Biochemist: The target is a DUF2325 domain-containing protein from a Polyangiaceae bacterium: MSKIVQRNNGSFLEAGMRIAVIGGHDRSEVALGAVARESGHELEFHPGHVGGRGANEIRRIVARADLVVVVTDVNSHGAVNVARGEARKHHHRVVYTKRFGTHQLERLLMAG

The starting antibody Fv is: VH: EVQLVESGGGLIQPGGSLRLSCAASGLISTYYFDSWVRQAPGKGLEWVSVLSSSGRTNYAGSVKGRFTISRDNSKNTLYLQMNSLRAEDTAVYYCARQFLNTDMTVWGQGTTVTVSS VL: DIQMTQSPSSLSASVGDRVTITCRASQSIDIQLNWYQQKPGKAPKLLIYAASFLESGVPSRFSGSGSGTDFTLTISSLQPEDFATYYCQQGYTILRFTFGPGTKVDIK

Folding the sequences together gives this model.
């Protein structure tokens, strides 16, 4: 849906995506956000905690995302399961990786 | 729930052509990969080809130049055009969808292609 | 291409046994390794995704581990319904997916 839009300046380009990153370090959020914005996308970060309000926060972020990245080194099995289950409901693409830095994001966006 | 149903298999002579179809039903994500995977009698699984939702394709070396993967979005149907068929192309052909990650989450039940004189 | 190997090619085990199947990639694939079960005459079924995560509905006796090049599927207590062939599959290569040759598990 968000992938098929009319271009902003009258040319046809892939629509901007909302990219959810579940897990990872808050320091990486700034760098990842900058790379996403330079490519016309938005990044939304969640640290991966499922206790308290965490699981519902993950579900909400995944539900509005177009692409979900799950960083497995820093996530509990529960966070991974919540993200996959919610992505399945919305038929969103999920990528699992041990680490996710700016180079991995650039590679992901080019693989497209 | 996504369901995949293959058709178009049959008996064909070497050098012949067949087109396999894989009809998808149910809700479909905007980001997915569809693959053809084959299994020769008594053998293991062999990935054959992939088509991404953005239109990118790739092929196993054994079929490159002879097989073409495509999709008709209006019919929600994936195709595998197989030309210049050889005896070693004899297999059950499955279609599979990867809509969550690189895992093939949903599989069809397969269609059988037999290439024999 | 990334070459995938599996060991053993086949095995026989008794109900209740712990079974271990290994999968090895010719280069690092991070955790982009999936495991499938296939019973005779049926399509493959996903068991494990991303090396170690169970697909919904898969019994907890199945587990996966590994990263990089070496991966393991374990069945902690083999059941009669686990008679099948098990395949690993790499998803690291962009738009190219490679299966291992399979491991046949017979119940004895």
């Amino acid at each position: 849906m968000s992938k098929i839009v009319q271009r902003n300046n009258g040319s046809f380009l892939e629509a901007g995506m909302r990219i959810a990153v579940i897990g990872g370090h808050d320091r990486s959020e700034v760098a990842l956000g900058a790379v996403a914005r330079e490519s016309g996308h938005e990044l939304e970060f969640h640290p991966g905690h499922v206790g308290g309000r965490g699981a519902n926060e993950i579900r909400r972020i995944v539900a509005r995302a177009d692409l979900v990245v799950v960083v497995t080194d820093v996530n509990s099995h529960g966070a991974v399961n919540v993200a996959r289950g919610e992505a399945r409901k919305h038929h969103h693409r999920v990528v699992y990786t041990k680490r996710f830095g700016t180079h991995q994001l650039e590679r992901l966006l080019m693989a497209g | 729930e996504v369901q995949l149903v293959e058709s178009g298999g049959g008996l064909i002579q070497p050098g012949g052509s067949l087109r396999l179809s894989c009809a998808a039903s149910g809700l479909i994500s905007t980001y997915y990969f569809d693959s053809w995977v084959r299994q020769a009698p008594g053998k293991g699984l062999e990935w054959v080809s992939v088509l991404s939702s953005s239109g990118r394709t790739n092929y196993a070396g054994s079929v490159k130049g002879r097989f073409t993967i495509s999709r008709d979005n209006s019919k929600n149907t994936l195709y595998l055009q197989m030309n210049s068929l050889r005896a070693e192309d004899t297999a059950v052909y499955y279609c599979a969808r990867q809509f969550l990650n690189t895992d093939m989450t949903v599989w069809g039940q397969g269609t059988t292609v037999t290439v024999s004189s | 291409d990334i070459q995938m190997t599996q060991s053993p090619s086949s095995l026989s085990a008794s109900v209740g046994d712990r079974v271990t199947i290994t999968c090895r990639a010719s280069q690092s694939i991070d955790i982009q390794l999936n495991w499938y079960q296939q019973k005779p005459g049926k399509a493959p079924k996903l068991l494990i995704y991303a090396a170690s995560f169970l697909e919904s509905g898969v019994p907890s006796r199945f587990s996966g581990s590994g990263s990089g090049t070496d991966f393991t599927l374990t069945i902690s207590s083999l059941q009669p319904e686990d008679f099948a062939t098990y395949y690993c599959q790499q998803g690291y290569t962009i738009l190219r997916f490679t299966f291992g040759p399979g491991t046949k598990v017979d119940i004895k």

Where do they meet?

Structural biologist: Mainly at the target's helix around Arg84 and the stretch from His91 to Lys98. All structures and binding changes here are computed, not measured. H: and L: mark the antibody's heavy and light chains, each numbered sequentially; target residues have no prefix.

Biochemist: What do H:N101Y and L:I31P do?

Structural biologist: Predicted binding is far weaker. H:Asn101 originally touches Val94 and Tyr96, while L:Ile31 nestles against Thr72, Tyr96, Thr97 and Lys98. The variant has no reliable placement, so either tyrosine's bulk or proline's rigidity could be responsible.

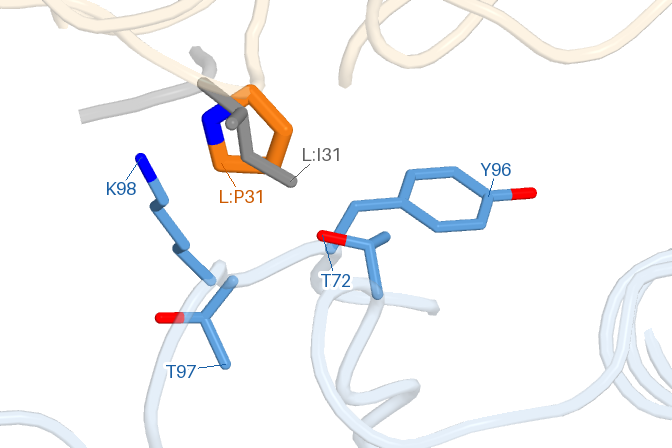
L:I31P beside Thr72, Tyr96, Thr97 and Lys98, with the old side chain gray, the new orange and target residues blue. Here and below, any dashes link polar atoms that lie close in one sampled model; the text follows the consensus of the predictions, so the two can differ.

Biochemist: And L:I31K with L:Y92F?

Structural biologist: Computed binding goes down sharply, again without a dependable structure. L:Tyr92 only grazes Arg107 to begin with, so I suspect the lysine, which would bring positive charge near Lys98.

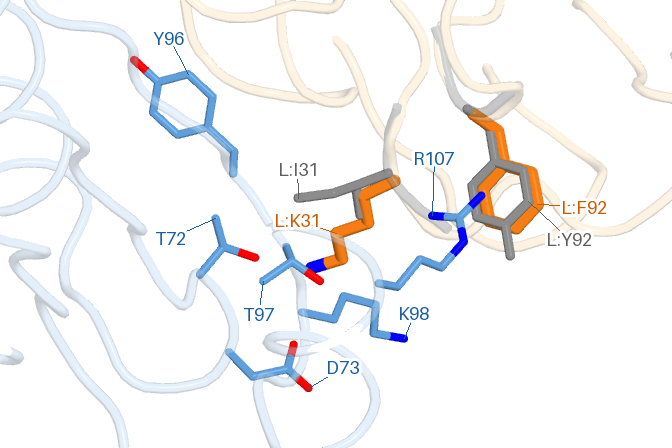
L:I31K and L:Y92F, overlaid on the earlier pose, with Tyr96, Lys98 and Arg107.

Biochemist: What about H:S29A, H:L100W and L:I31T?

Structural biologist: They are predicted to be very damaging. Alanine cannot keep H:Ser29's hydrogen bond to the His91 backbone, tryptophan enlarges the residue beside Arg84, and threonine shrinks L:Ile31. With the docking uncertain, I cannot separate their effects.

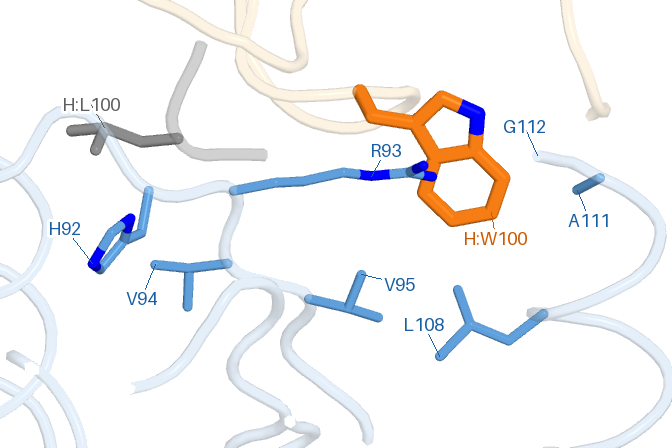
H:L100W, overlaid on the earlier pose, with Arg93, Val94 and Val95.

Biochemist: How does H:R56M with L:I31Q compare?

Structural biologist: It is far inferior by the score, with no trustworthy pose. Methionine cannot reproduce H:Arg56's hydrogen bond to the Ala111 backbone. Still, these trials all replace L:Ile31, suggesting that its branched, nonpolar side chain matters. The start remains the best design so far.

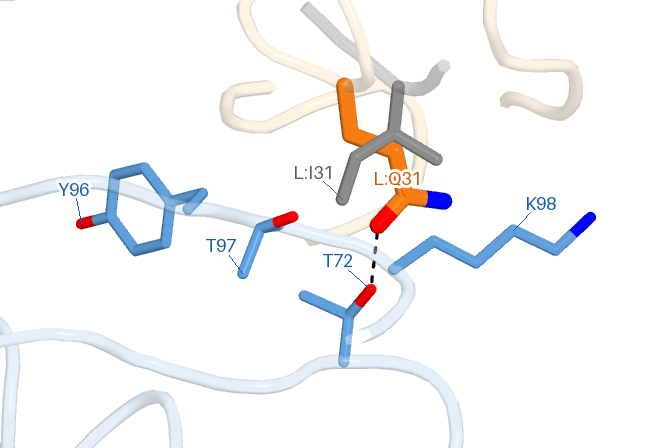
L:I31Q beside Thr72, Tyr96, Thr97 and Lys98.

Biochemist: What happens with H:Y31K and H:L100F?

Structural biologist: Predicted binding is stronger, and both are kept. H:Tyr31 leaned on Arg93; the lysine instead touches His91 and hydrogen-bonds to His92. H:Phe100 trades leucine's Arg84 contact for Val94, a plausible nonpolar partner for its ring. Either could explain the gain.

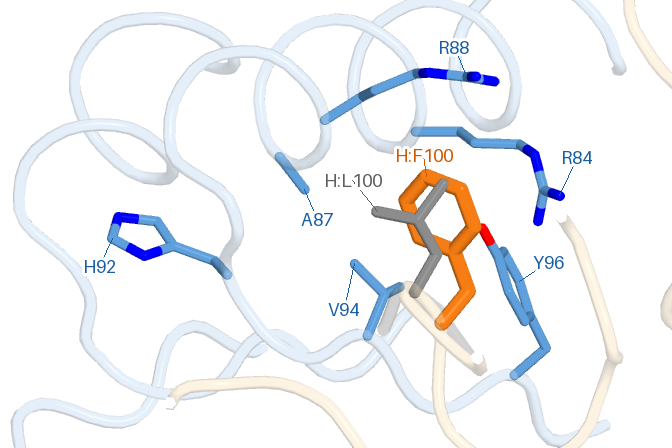
H:L100F with Arg84, Val94 and Tyr96.

Biochemist: From there, H:S54I and H:N101I?

Structural biologist: The pair is predicted to impair binding. H:Ile101 gains contacts with Arg93 and Val95, where the asparagine had no steady partner in this design. But H:Ile54 gives up serine's Leu13 contact and hydrogen bond to the Gly112 backbone, perhaps the greater cost.

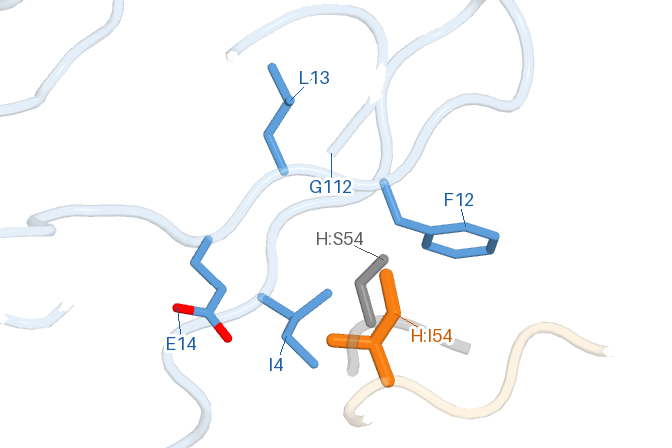
H:S54I with Phe12, Leu13, Glu14 and Gly112.

Biochemist: And L:Q32M with L:Y92D?

Structural biologist: They are predicted to be tolerated, scoring about the same, and are not kept. Methionine drops L:Gln32's hydrogen bond to the Tyr96 backbone, and aspartate loses L:Tyr92's hold on Arg107. The contacts don't explain why this costs so little.

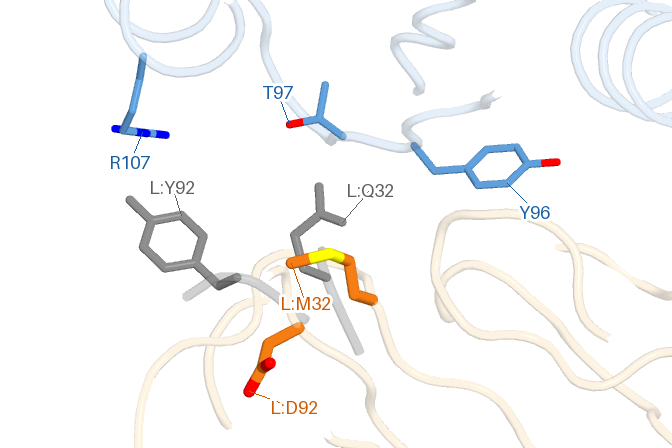
L:Q32M and L:Y92D with Tyr96, Thr97 and Arg107.

Biochemist: What of H:M104N, L:T93D and L:I94L?

Structural biologist: Computed binding goes up, making this the best design so far. H:Met104 had no steady partner, whereas asparagine's amide hydrogen-bonds to Arg88. The antibody shifts, and H:Asp103 adds hydrogen bonds to Arg84 and Tyr96, though some others disappear. Neither new light-chain residue makes lasting contact, and L:Ile94's touch on Ala111 is gone. That points to the asparagine without isolating it.

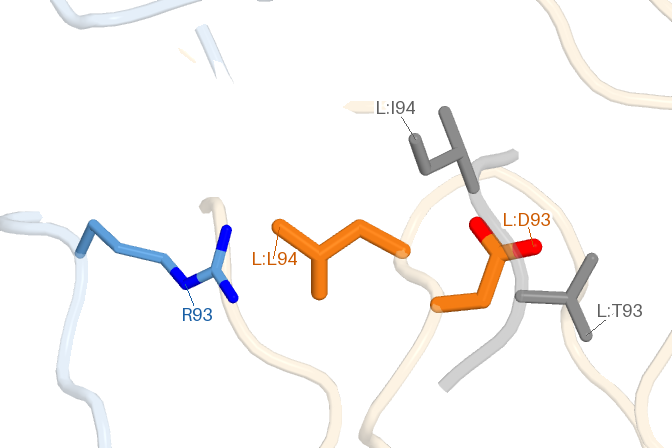
L:I94L and L:T93D near Arg93, with the earlier binder overlaid on the variant's pose.

Biochemist: Next, H:T30H, H:F99Y and L:F53Q?

Structural biologist: These are predicted to impair binding severely. L:Phe53 covers Thr72, His77 and Val80, but glutamine merely brushes Val80. H:Tyr99 meets Arg93 instead of His91, and position H:30 stays out of contact. The pose moves and H:Asp103 loses its Arg84 salt bridge. Losing both packing and charge pairing may explain the drop.

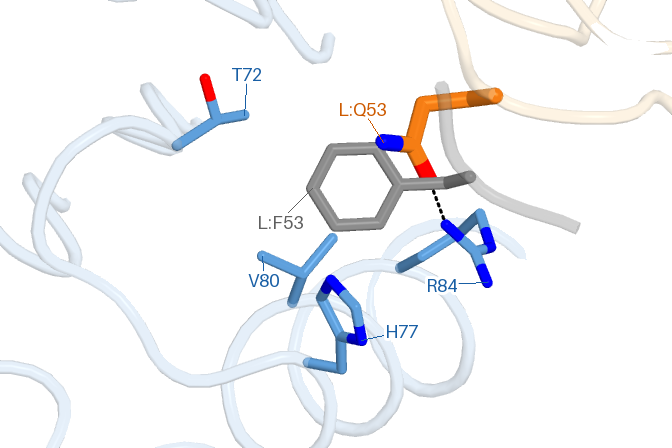
L:F53Q with Thr72, His77, Val80 and Arg84.

Biochemist: Suppose H:F99Y comes with L:Y49M and L:F53L?

Structural biologist: Predicted binding is weaker. L:Met49 retains Tyr96 but loses the tyrosine's Arg84 contact and Asn81 hydrogen bond. L:Leu53 leaves phenylalanine's patch for Tyr96, so being nonpolar may not suffice there. H:Tyr99 again swaps His91 for Arg93, and the shifted pose puts H:Lys31 near that like-charged arginine.

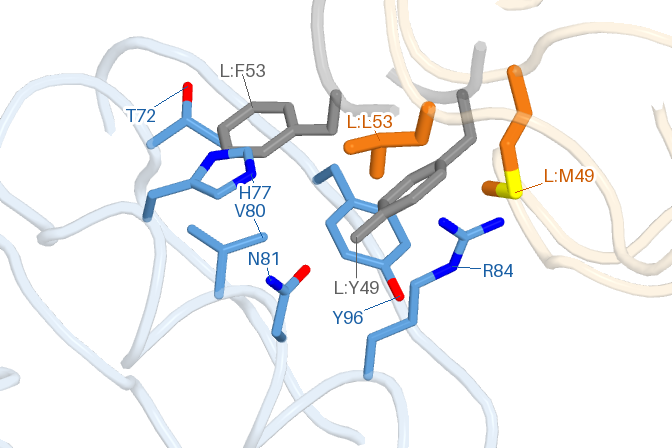
L:F53L and L:Y49M with His77, Val80, Asn81, Arg84 and Tyr96.

Biochemist: How about H:F33L, H:F99P and H:N101S?

Structural biologist: That set is inferior by the score. Proline scarcely reaches His91, where H:Phe99's ring rested, while the other two positions make little contact before or after. The antibody also moves, breaking L:Tyr49's bond to Asn81. The missing ring at H:99 seems the likeliest cause.

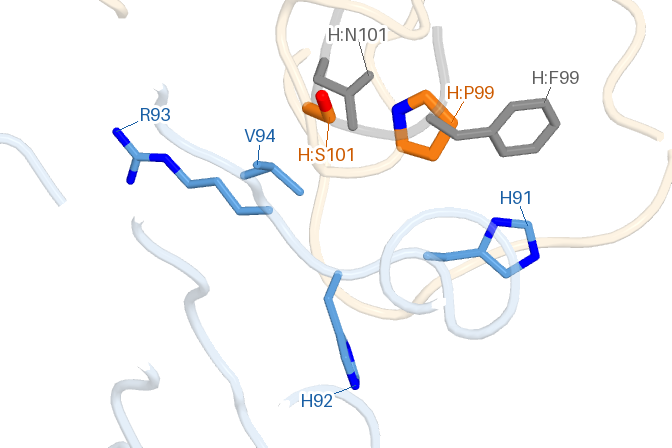
H:N101S and H:F99P with His91, His92, Arg93 and Val94.

Biochemist: And L:D30P with L:Y49F?

Structural biologist: Computed binding goes down steeply. Proline forfeits L:Asp30's hydrogen bonds to Thr97 and the Lys98 backbone. L:Phe49 still lies against Arg84 and Tyr96 and adds Val80, but has no hydroxyl for Asn81. As the pose shifts, L:Ser67 releases Lys98 too. These polar links probably matter collectively.

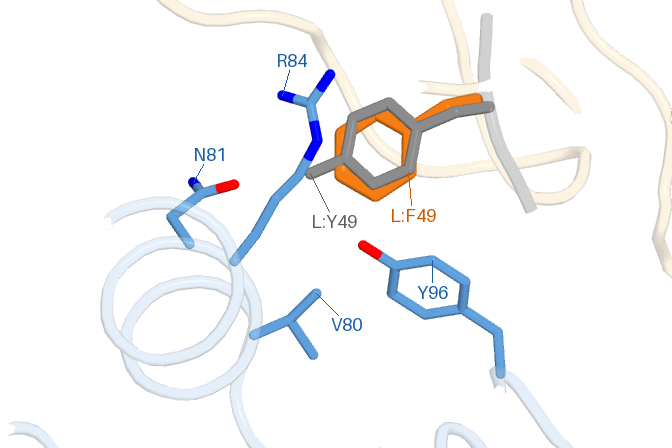
L:Y49F with Val80, Asn81, Arg84 and Tyr96.

Biochemist: What do H:S54T and L:A50F give?

Structural biologist: Much weaker predicted binding. H:Thr54 meets Gly112, where serine skimmed Asn9 and Gly10, and L:Phe50 adds Val95 to alanine's Tyr96 contact. Added contacts don't account for a loss; perhaps the bulky ring forces the accompanying change of pose.

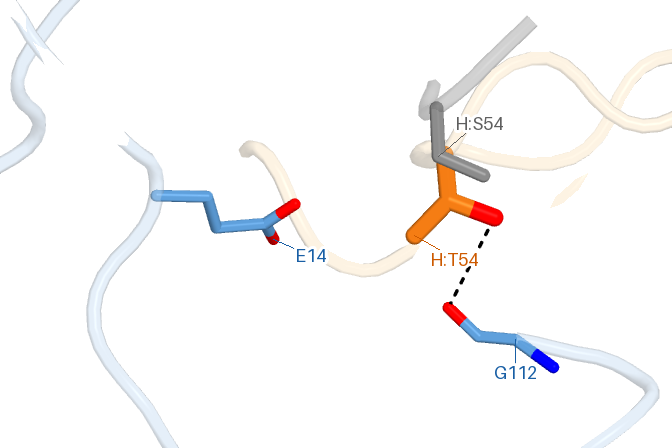
H:S54T with Glu14 and Gly112, the earlier binder overlaid on the variant's pose.

Biochemist: What about H:R56N and L:L94V?

Structural biologist: They are predicted to be advantageous, and both carry forward. H:Arg56 had been hydrogen-bonding to the Asn9 backbone; the shorter asparagine bonds to that of Arg7. L:Val94 touches Phe12, where leucine had no steady partner, and the adjusted pose lets H:Ser52 bond to Gln6. Together they seem to fit the target's N-terminal loop better.

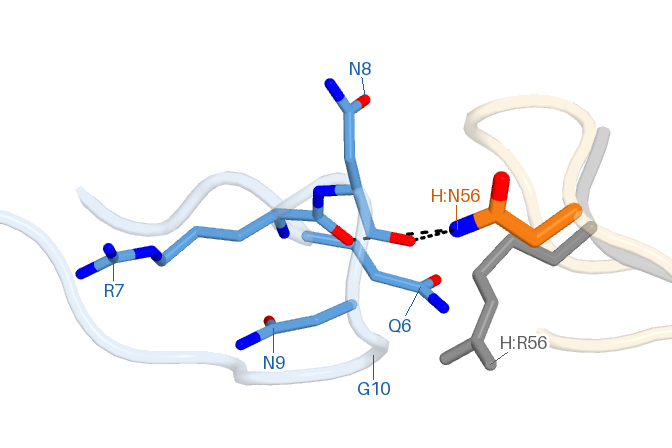
H:R56N with Gln6, Arg7, Asn8, Asn9 and Gly10.

Biochemist: And H:N56Q with H:F99D?

Structural biologist: The combination is predicted to be damaging. Glutamine, one carbon longer, loses the Arg7 bond and only grazes Gln6. H:Asp99 still touches His91, but without an aromatic face. Either change might outweigh H:Asn101's new bond to the His92 backbone.

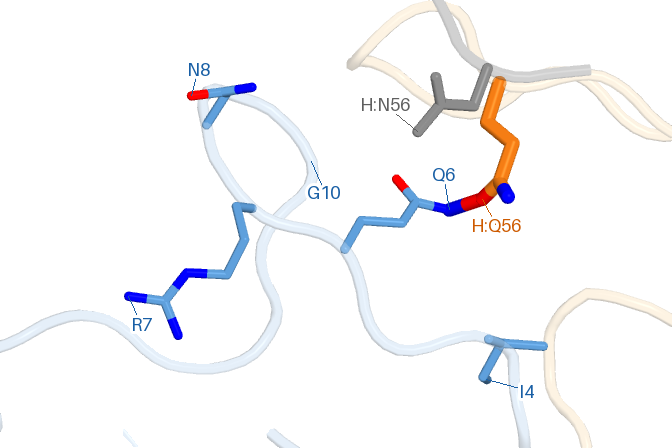
H:N56Q with Gln6, Arg7 and Asn8.

Biochemist: Which design is best overall?

Structural biologist: The one carrying H:Y31K, H:R56N, H:L100F, H:M104N, L:T93D and L:I94V. Its interface is confidently modelled, and its predicted binding is far stronger than the start's: VH: EVQLVESGGGLIQPGGSLRLSCAASGLISTKYFDSWVRQAPGKGLEWVSVLSSSGNTNYAGSVKGRFTISRDNSKNTLYLQMNSLRAEDTAVYYCARQFFNTDNTVWGQGTTVTVSS VL: DIQMTQSPSSLSASVGDRVTITCRASQSIDIQLNWYQQKPGKAPKLLIYAASFLESGVPSRFSGSGSGTDFTLTISSLQPEDFATYYCQQGYDVLRFTFGPGTKVDIK

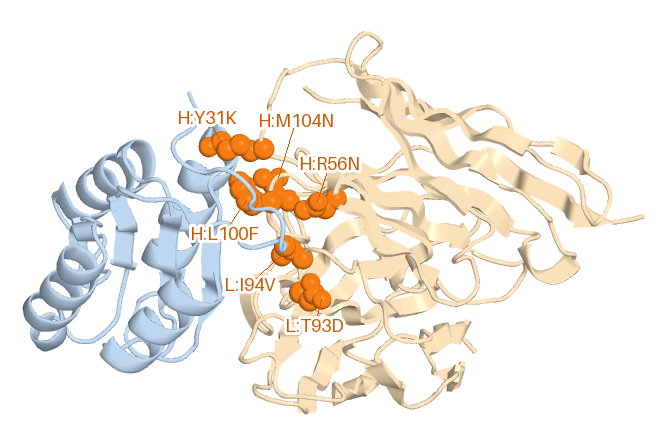
The final complex, target pale blue and binder pale orange, with side chains that differ from the start as orange spheres.

Biochemist: So what does this target want?

Structural biologist: No mutation is tested alone, but the predictions favor nonpolar packing bordered by polar links. That means L:Ile31 and a small L:Ala50 against Tyr96, L:Phe53 over His77 and Val80, H:Phe99 on His91, and H:Phe100 and L:Val94 against Phe12.

Arg84 and Arg88 suit acidic or amide partners: H:Asp103, L:Glu55 and H:Asn104. Hydrogen bonds are favored from L:Asp30 to Thr97 and Lys98, L:Tyr49 to Asn81, and a short H:Asn56 to the Arg7 backbone.

The predictions argue against replacing L:Ile31, putting proline at L:30, removing the rings at L:53 or H:99, dropping L:Tyr49's hydroxyl, or adding bulk at L:50 or H:54.